The target is late competence development protein ComFB, from Bacillota.

Target sequence: MPQLKNYMEDVVILVIKDIIKDMEVCTCEKCSLDIAAIALNTLPPKYIVSEKGELYSRIDALRQQFEVDVMTAVTKAASIVKNNPRHE

Starting minibinder sequence: SEKEELEDAAVTRMRLTTRAYRAELRQLRAARASKAEFQFARRALLFFRKRMLSLFKDIQGDEPDEDFARQVRRIVRRVERIQRGLDRGIAAN

Co-folded model of the target and the binder:
Amino acid sequence: MPQLKNYMEDVVILVIKDIIKDMEVCTCEKCSLDIAAIALNTLPPKYIVSEKGELYSRIDALRQQFEVDVMTAVTKAASIVKNNPRHE
Amino acid sequence: SEKEELEDAAVTRMRLTTRAYRAELRQLRAARASKAEFQFARRALLFFRKRMLSLFKDIQGDEPDEDFARQVRRIVRRVERIQRGLDRGIAAN
Repeated sequence: MPQLKNYMEDVVILVIKDIIKDMEVCTCEKCSLDIAAIALNTLPPKYIVSEKGELYSRIDALRQQFEVDVMTAVTKAASIVKNNPRHE
Repeated sequence: SEKEELEDAAVTRMRLTTRAYRAELRQLRAARASKAEFQFARRALLFFRKRMLSLFKDIQGDEPDEDFARQVRRIVRRVERIQRGLDRGIAAN
């Protein structure tokens, strides 16, 4: 029953939900996914398989530098989308 | 035990990161940092707070550990003090 998962997808989605409302960028589903895709493509993946490995990965991801890296990637992605929105 | 090791690792990391944010608050104050710099630090701190509480909940699961819970509550109080310091830095600009 274990599944391979890139934990960074969960982290990026959380950051987008928490911060983009203050960034003057469109928050529609398409723009949010564009932001997520751009950010994910610039961040190293964090693949996990087991529940125990997930918990230890989440502990490691509590590092301040990790949070800054993710927030910086999302902020840059949001700026790109703000300047060239692709919603239809 | 394996659970106790996980709890200790989590508390250790939470403490280290909280101390890093407190040090950042001190540096921002000393540098007379901009409103935007305080705002970024505040966003990062709240993101950390949210994720550490979610991790605490998932480690607890169905088997609460009161000592673990007490340690995390102390950390949350420290985080809240740092947040108030960042809020004051935002208001001062």

Every structure and every effect on binding here is a computed prediction, not a measurement.

## Variant 1: Phe47→Leu, Asp58→His

Would dropping the binder substitutions Phe47→Leu and Asp58→His mean missing a better design?

Prediction: Yes; the pair binds better and becomes the running best. Leu47 keeps the phenylalanine's contacts with target Leu14, Val15 and Glu67, and trades Val11 for Met71. His58 replaces a salt bridge to target Arg58 with hydrogen bonds to Arg58 and Glu51. Either substitution could be responsible.

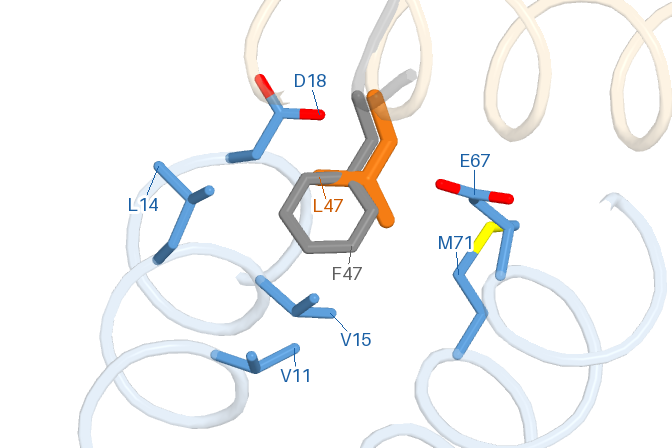
Phe47→Leu, old side chain gray and new orange, with target residues including Val11, Leu14, Val15, Glu67 and Met71 in blue. In every panel, a dashed line is a polar contact in that particular model; only those that persist from model to model count as bonds in the text.

## Variant 2: Leu6→Ile

Does Leu6→Ile bind better or worse than the running best?

Prediction: Neither; it is about the same, so Leu6 stays. Both isomers rest against target Leu55 and Tyr56, suggesting that either branching pattern suits this spot on the binder's first helix.

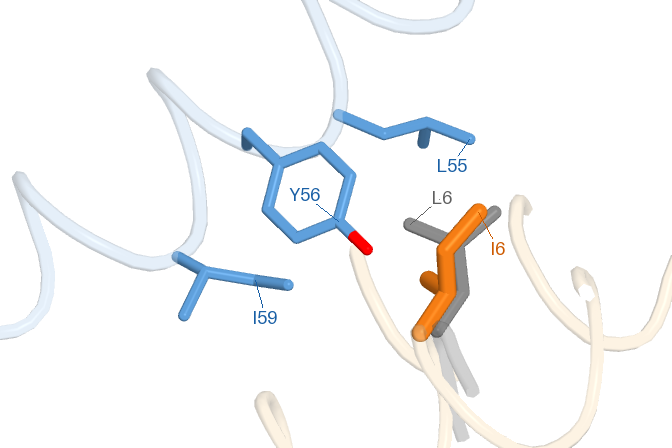
Leu6→Ile beside target Leu55, Tyr56 and Ile59.

## Variant 3: Thr17→Trp, Phe48→Tyr

True or false: Thr17→Trp with Phe48→Tyr changes binding very little.

Prediction: False; binding deteriorates sharply. Both positions keep their partners, and Trp17 adds target Gln64, but binder Arg51 stops packing against target Ala61 and Leu62. The extra bulk may disturb the fit around Leu62, though neither substitution is tested alone.

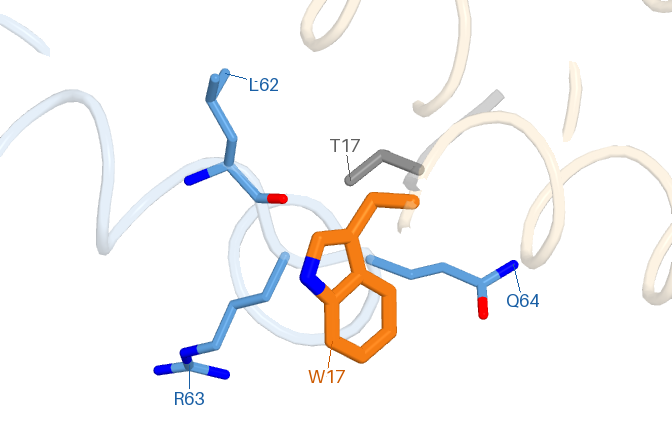
Thr17→Trp beside target Leu62, Arg63 and Gln64.

## Variant 4: Leu6→Tyr, Thr17→Tyr, Arg43→Tyr

Which way does affinity move with Leu6→Tyr, Thr17→Tyr and Arg43→Tyr?

Prediction: Steeply downward. Tyr6 keeps the same neighbours, Tyr17 loses threonine's hydrogen bond to the target Leu62 backbone, and Tyr43 exchanges a salt bridge with target Asp22 for a hydrogen bond and packing. An aromatic at binder position 17 is a suspect shared with variant 3.

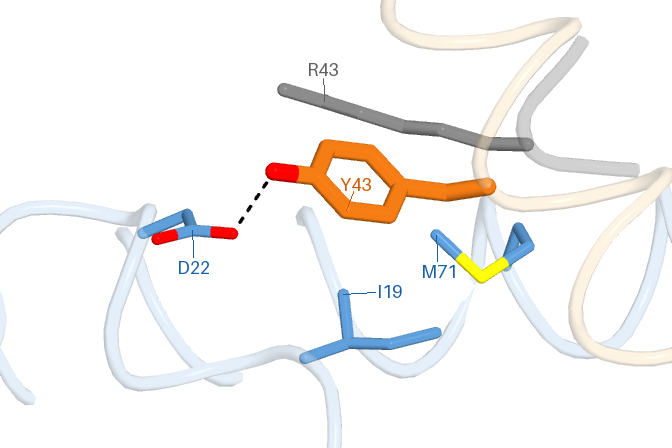
Arg43→Tyr beside target Ile19, Asp22 and Met71.

## Variant 5: Ala44→Pro

Would skipping Ala44→Pro mean missing a better binder?

Prediction: No; binding declines. Alanine only grazes target Glu67 and Met71, whereas proline presses against both and Val68. Proline lacks a backbone amide hydrogen, however, and probably strains the binder's second helix.

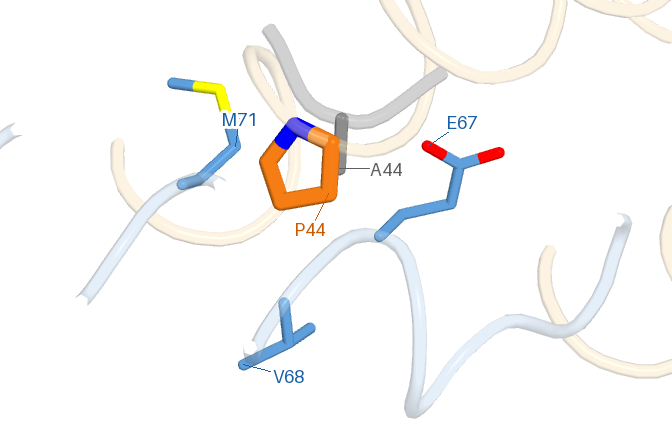
Ala44→Pro beside target Glu67, Val68 and Met71.

## Variant 6: Tyr21→Phe

Is Tyr21→Phe a stronger or weaker binder than the running best?

Prediction: About the same, so Tyr21 stays. The ring still meets target Gln64, and the hydroxyl's lost hydrogen bond to target Glu67 appears dispensable.

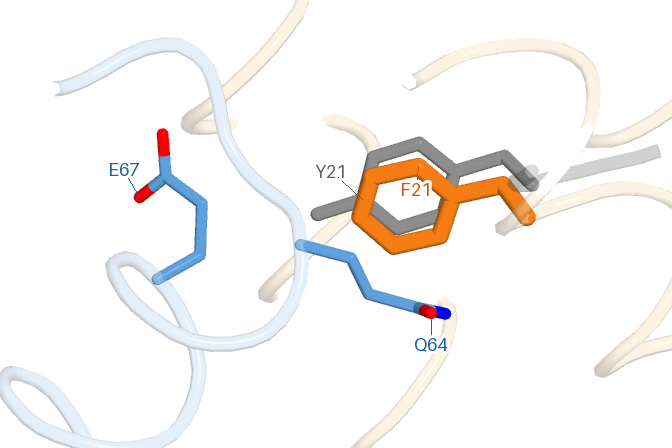
Tyr21→Phe beside target Gln64 and Glu67.

## Variant 7: Glu5→Val, Arg13→Leu, Ser54→Gln

True or false: combining Glu5→Val, Arg13→Leu and Ser54→Gln hardly affects binding.

Prediction: False; binding is far worse. In the running best, Glu5 brushes target Tyr56, Arg13 lies against target Ile59, Leu62 and Arg63, and Ser54 hydrogen-bonds to target Arg58. The variant cannot be placed reliably on the target, so its new contacts are unknown.

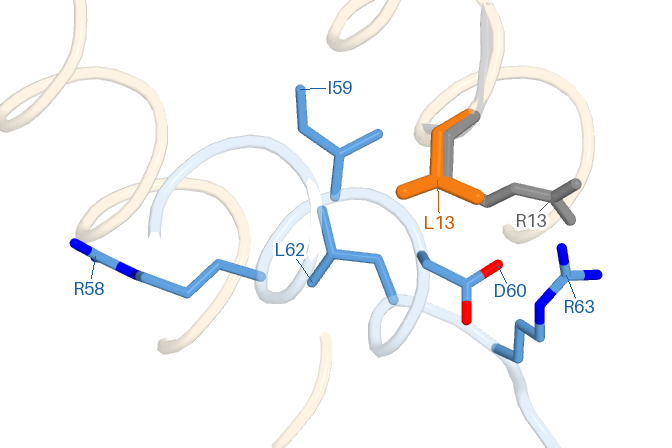
Arg13→Leu, with the variant laid onto the earlier design's pose, beside target Ile59, Leu62 and Arg63.

## Variant 8: Phe40→Ile

In which direction does Phe40→Ile move affinity?

Prediction: Upward, giving a new running best. Phenylalanine touches target Val68 and Met71, while isoleucine has no lasting partner. Further along the second helix, binder Arg43 and Leu46 gain target Ile19, and binder Leu47 gains target Val11. Removing the ring may let this helix settle more favorably.

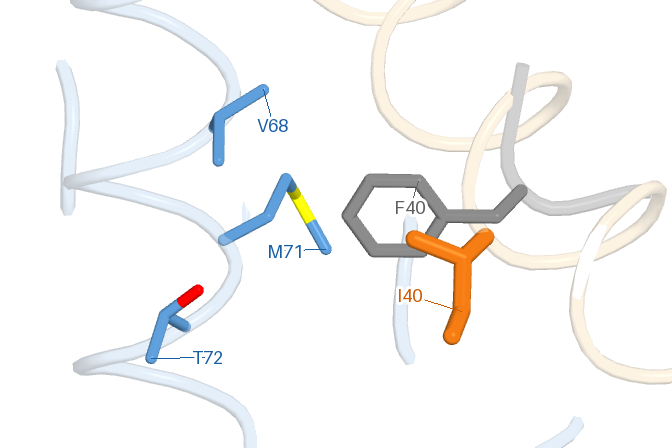
Phe40→Ile beside target Val68, Met71 and Thr72.

## Variant 9: Ala10→Phe, Arg13→Gln, Asp65→Leu

Would leaving out the combination of Ala10→Phe, Arg13→Gln and Asp65→Leu cost us a better binder?

Prediction: No; binding falls steeply. Phe10 reaches beyond target Ile59 to Leu62, while binder Gln13 and Met14 lose touch with that leucine. Binder position 65, in a loop, has no stable target contact before or after. Rearranged packing around Leu62 is one possible cause.

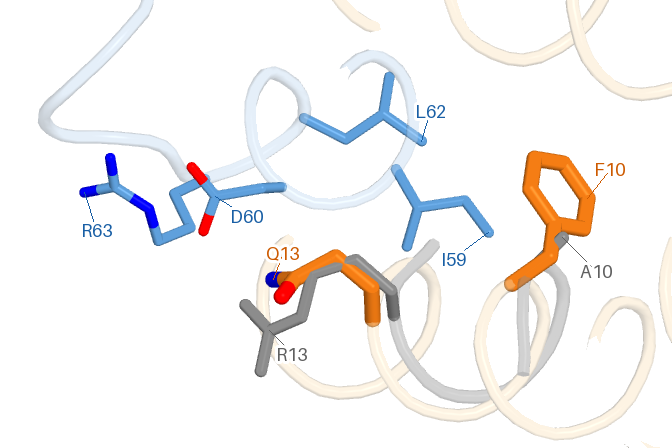
Arg13→Gln and Ala10→Phe beside target Ile59, Asp60, Leu62 and Arg63.

## Variant 10: Arg51→Leu

Does Arg51→Leu bind better or worse than the running best?

Prediction: Neither, and the running best is unchanged. Arginine forms a salt bridge with target Glu67, hydrogen-bonds to Tyr7 and the Ala61 backbone, and touches Leu62 and Phe66. Leucine meets only target Val11, while binder Ala44 gains target Glu67 and Val68. New packing may offset the lost polar bonds.

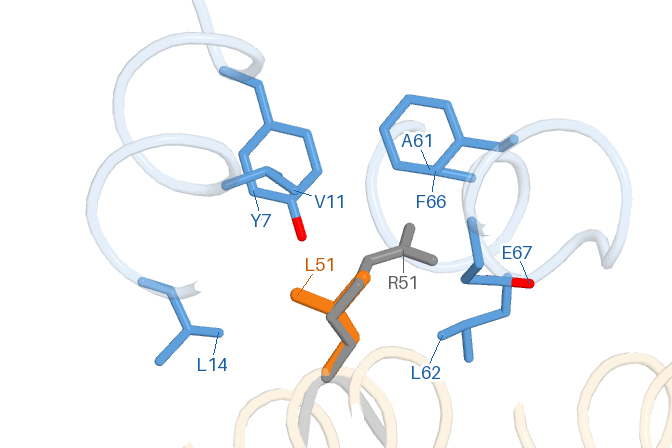
Arg51→Leu beside target Tyr7, Val11, Ala61, Leu62, Phe66 and Glu67.

## Variant 11: Glu5→Arg

True or false: Glu5→Arg makes little difference to binding.

Prediction: False; binding weakens greatly. Either side chain only skims target Tyr56, and the small shifts elsewhere do not explain the loss. Reversing the charge near target Lys52 might contribute.

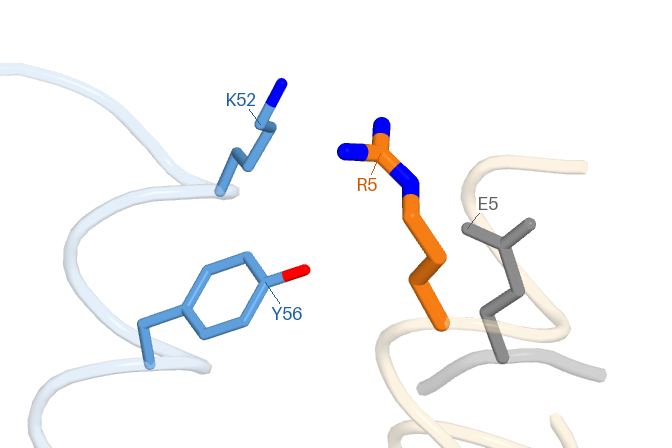
Glu5→Arg beside target Lys52 and Tyr56.

## Variant 12: His58→Asp

Where does affinity go with His58→Asp?

Prediction: It stays roughly put, and the running best stands. By now His58 has only glancing contact with target Leu55 and Arg58. Aspartate restores the original salt bridge to Arg58, with no evident benefit on its own.

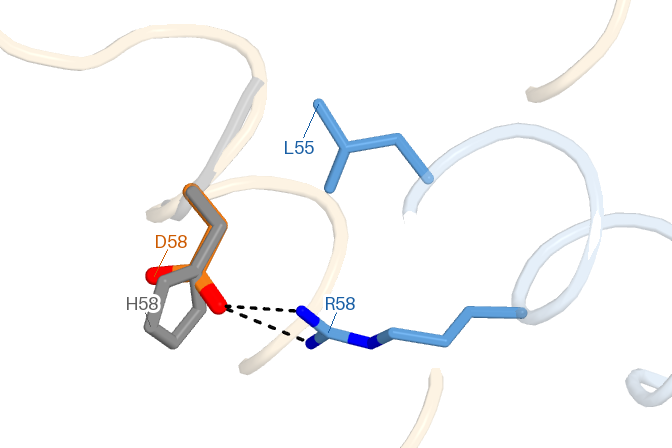
His58→Asp beside target Leu55 and Arg58.

## Variant 13: Ile40→Leu, Arg51→Leu, His58→Asp

Would passing over the trio Ile40→Leu, Arg51→Leu and His58→Asp mean missing a better binder?

Prediction: Yes; it binds better, and all three enter the running best. Leu40 reaches target Met71, which isoleucine does not. Leu51 exchanges arginine's polar bonds for hydrophobic contact with target Val11 and Leu62, and Asp58 pairs with target Arg58. The latter two substitutions are each neutral alone, so the gain may come from Leu40 or from the combination.

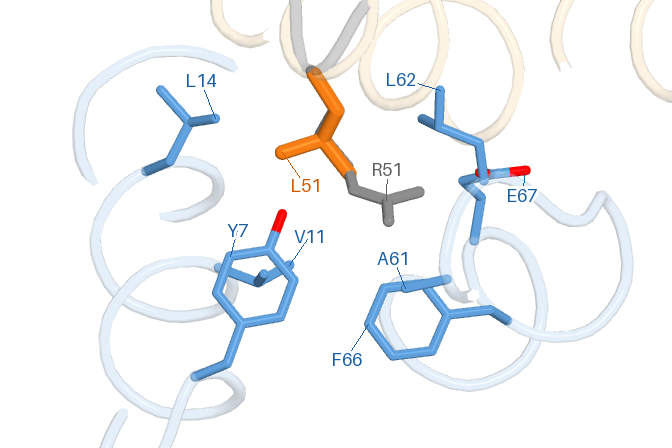
Arg51→Leu with target Tyr7, Val11, Leu14, Leu62 and Glu67.

## Variant 14: Arg13→Gln

Does Arg13→Gln strengthen or weaken binding?

Prediction: Neither appreciably, so Arg13 stays. Glutamine keeps target Ile59 and Leu62, hydrogen-bonds to the Leu62 backbone, and removes a positive charge near target Arg63. Lost packing against Arg63 may cancel those advantages.

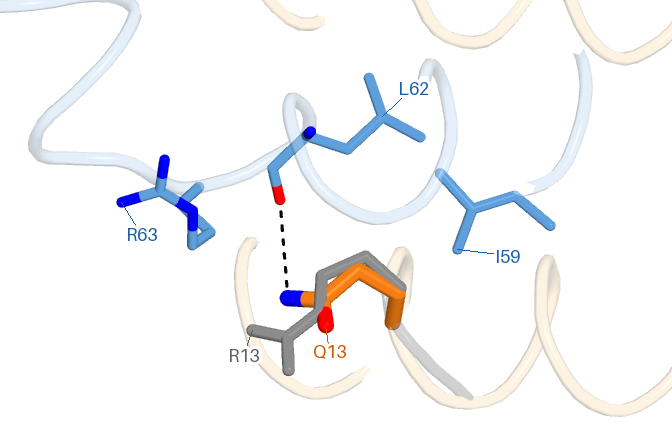
Arg13→Gln beside target Ile59, Leu62 and Arg63.

## Variant 15: Arg13→Glu, Leu46→Val, Phe48→Leu

True or false: Arg13→Glu, Leu46→Val and Phe48→Leu together change binding very little.

Prediction: True, and none is carried forward. Glu13 keeps target Ile59 and Leu62 but not Arg63, Val46 still touches target Ile19, and Leu48 retains target Leu62 and Glu67. Smaller hydrophobic side chains seem adequate in this combination.

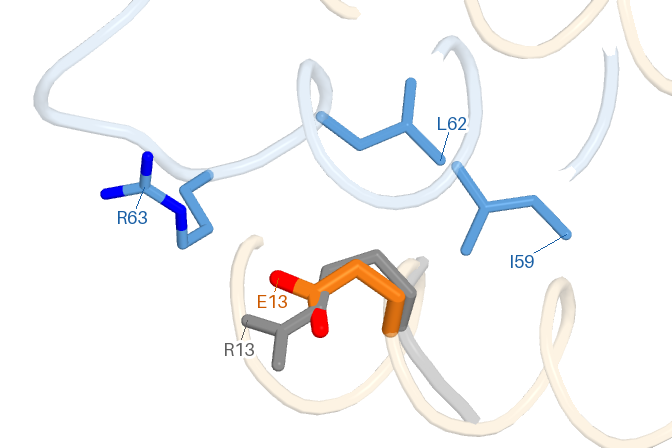
Arg13→Glu beside target Ile59, Leu62 and Arg63.

## Variant 16: Ala10→Tyr

Which way does Ala10→Tyr shift affinity?

Prediction: Hardly at all, so Ala10 stays. Both residues sit against target Ile59. Elsewhere the binder gains contacts with target Tyr56 and loses the hydrogen bond from its Ser54 to target Arg58. A ring apparently fits here, so bulk at position 10 alone is an unlikely explanation for variant 9.

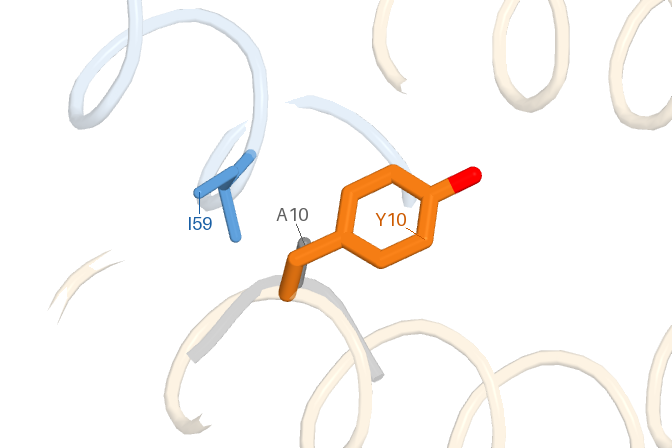
Ala10→Tyr beside target Ile59.

## Variant 17: Leu47→Lys

Would dropping Leu47→Lys mean overlooking a better binder?

Prediction: No; binding declines. Leucine nestles among target Val11, Val15, Ile19, Glu67, Val70 and Met71. Lysine keeps only Glu67, and its new salt bridge there probably cannot repay the lost hydrophobic packing.

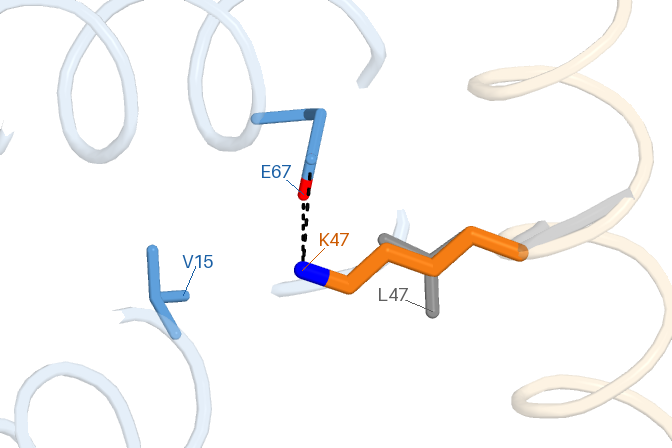
Leu47→Lys, with the old binder laid onto the new pose, beside target Val15 and Glu67.

## What the predictions favor

Variant 13 is the best overall and is predicted to bind far better than the start. Its net substitutions are Phe40→Leu, Phe47→Leu and Arg51→Leu.

Final sequence: SEKEELEDAAVTRMRLTTRAYRAELRQLRAARASKAEFQLARRALLLFRKLMLSLFKDIQGDEPDEDFARQVRRIVRRVERIQRGLDRGIAAN

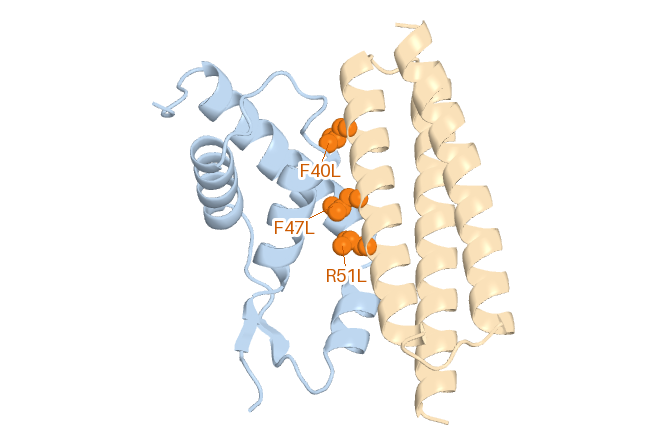
The final complex, target pale blue and binder pale orange, with side chains that differ from the start as orange spheres.

The predictions favor aliphatic side chains on the binder's second helix. Leu47 fills the target's hydrophobic patch around Val11, Val15, Ile19 and Met71, flanked by binder Leu40 and Leu51. Binder Leu6, Ala10, Met14, Phe48 and Leu55 cover the target surface from Leu55 to Leu62. Polar contacts complete the interface: binder Thr17 bonds to the target Leu62 backbone, Lys50 to target Asp18, and Ser54 and Asp58 to target Arg58.

The binder tolerates isoleucine at 6, tyrosine at 10, glutamine at 13 and phenylalanine at 21, each taken singly. The predictions argue against lysine at 47, proline at 44, arginine at 5 and phenylalanine at 40. Aromatics at 17 also look risky, although that evidence comes only from combined substitutions.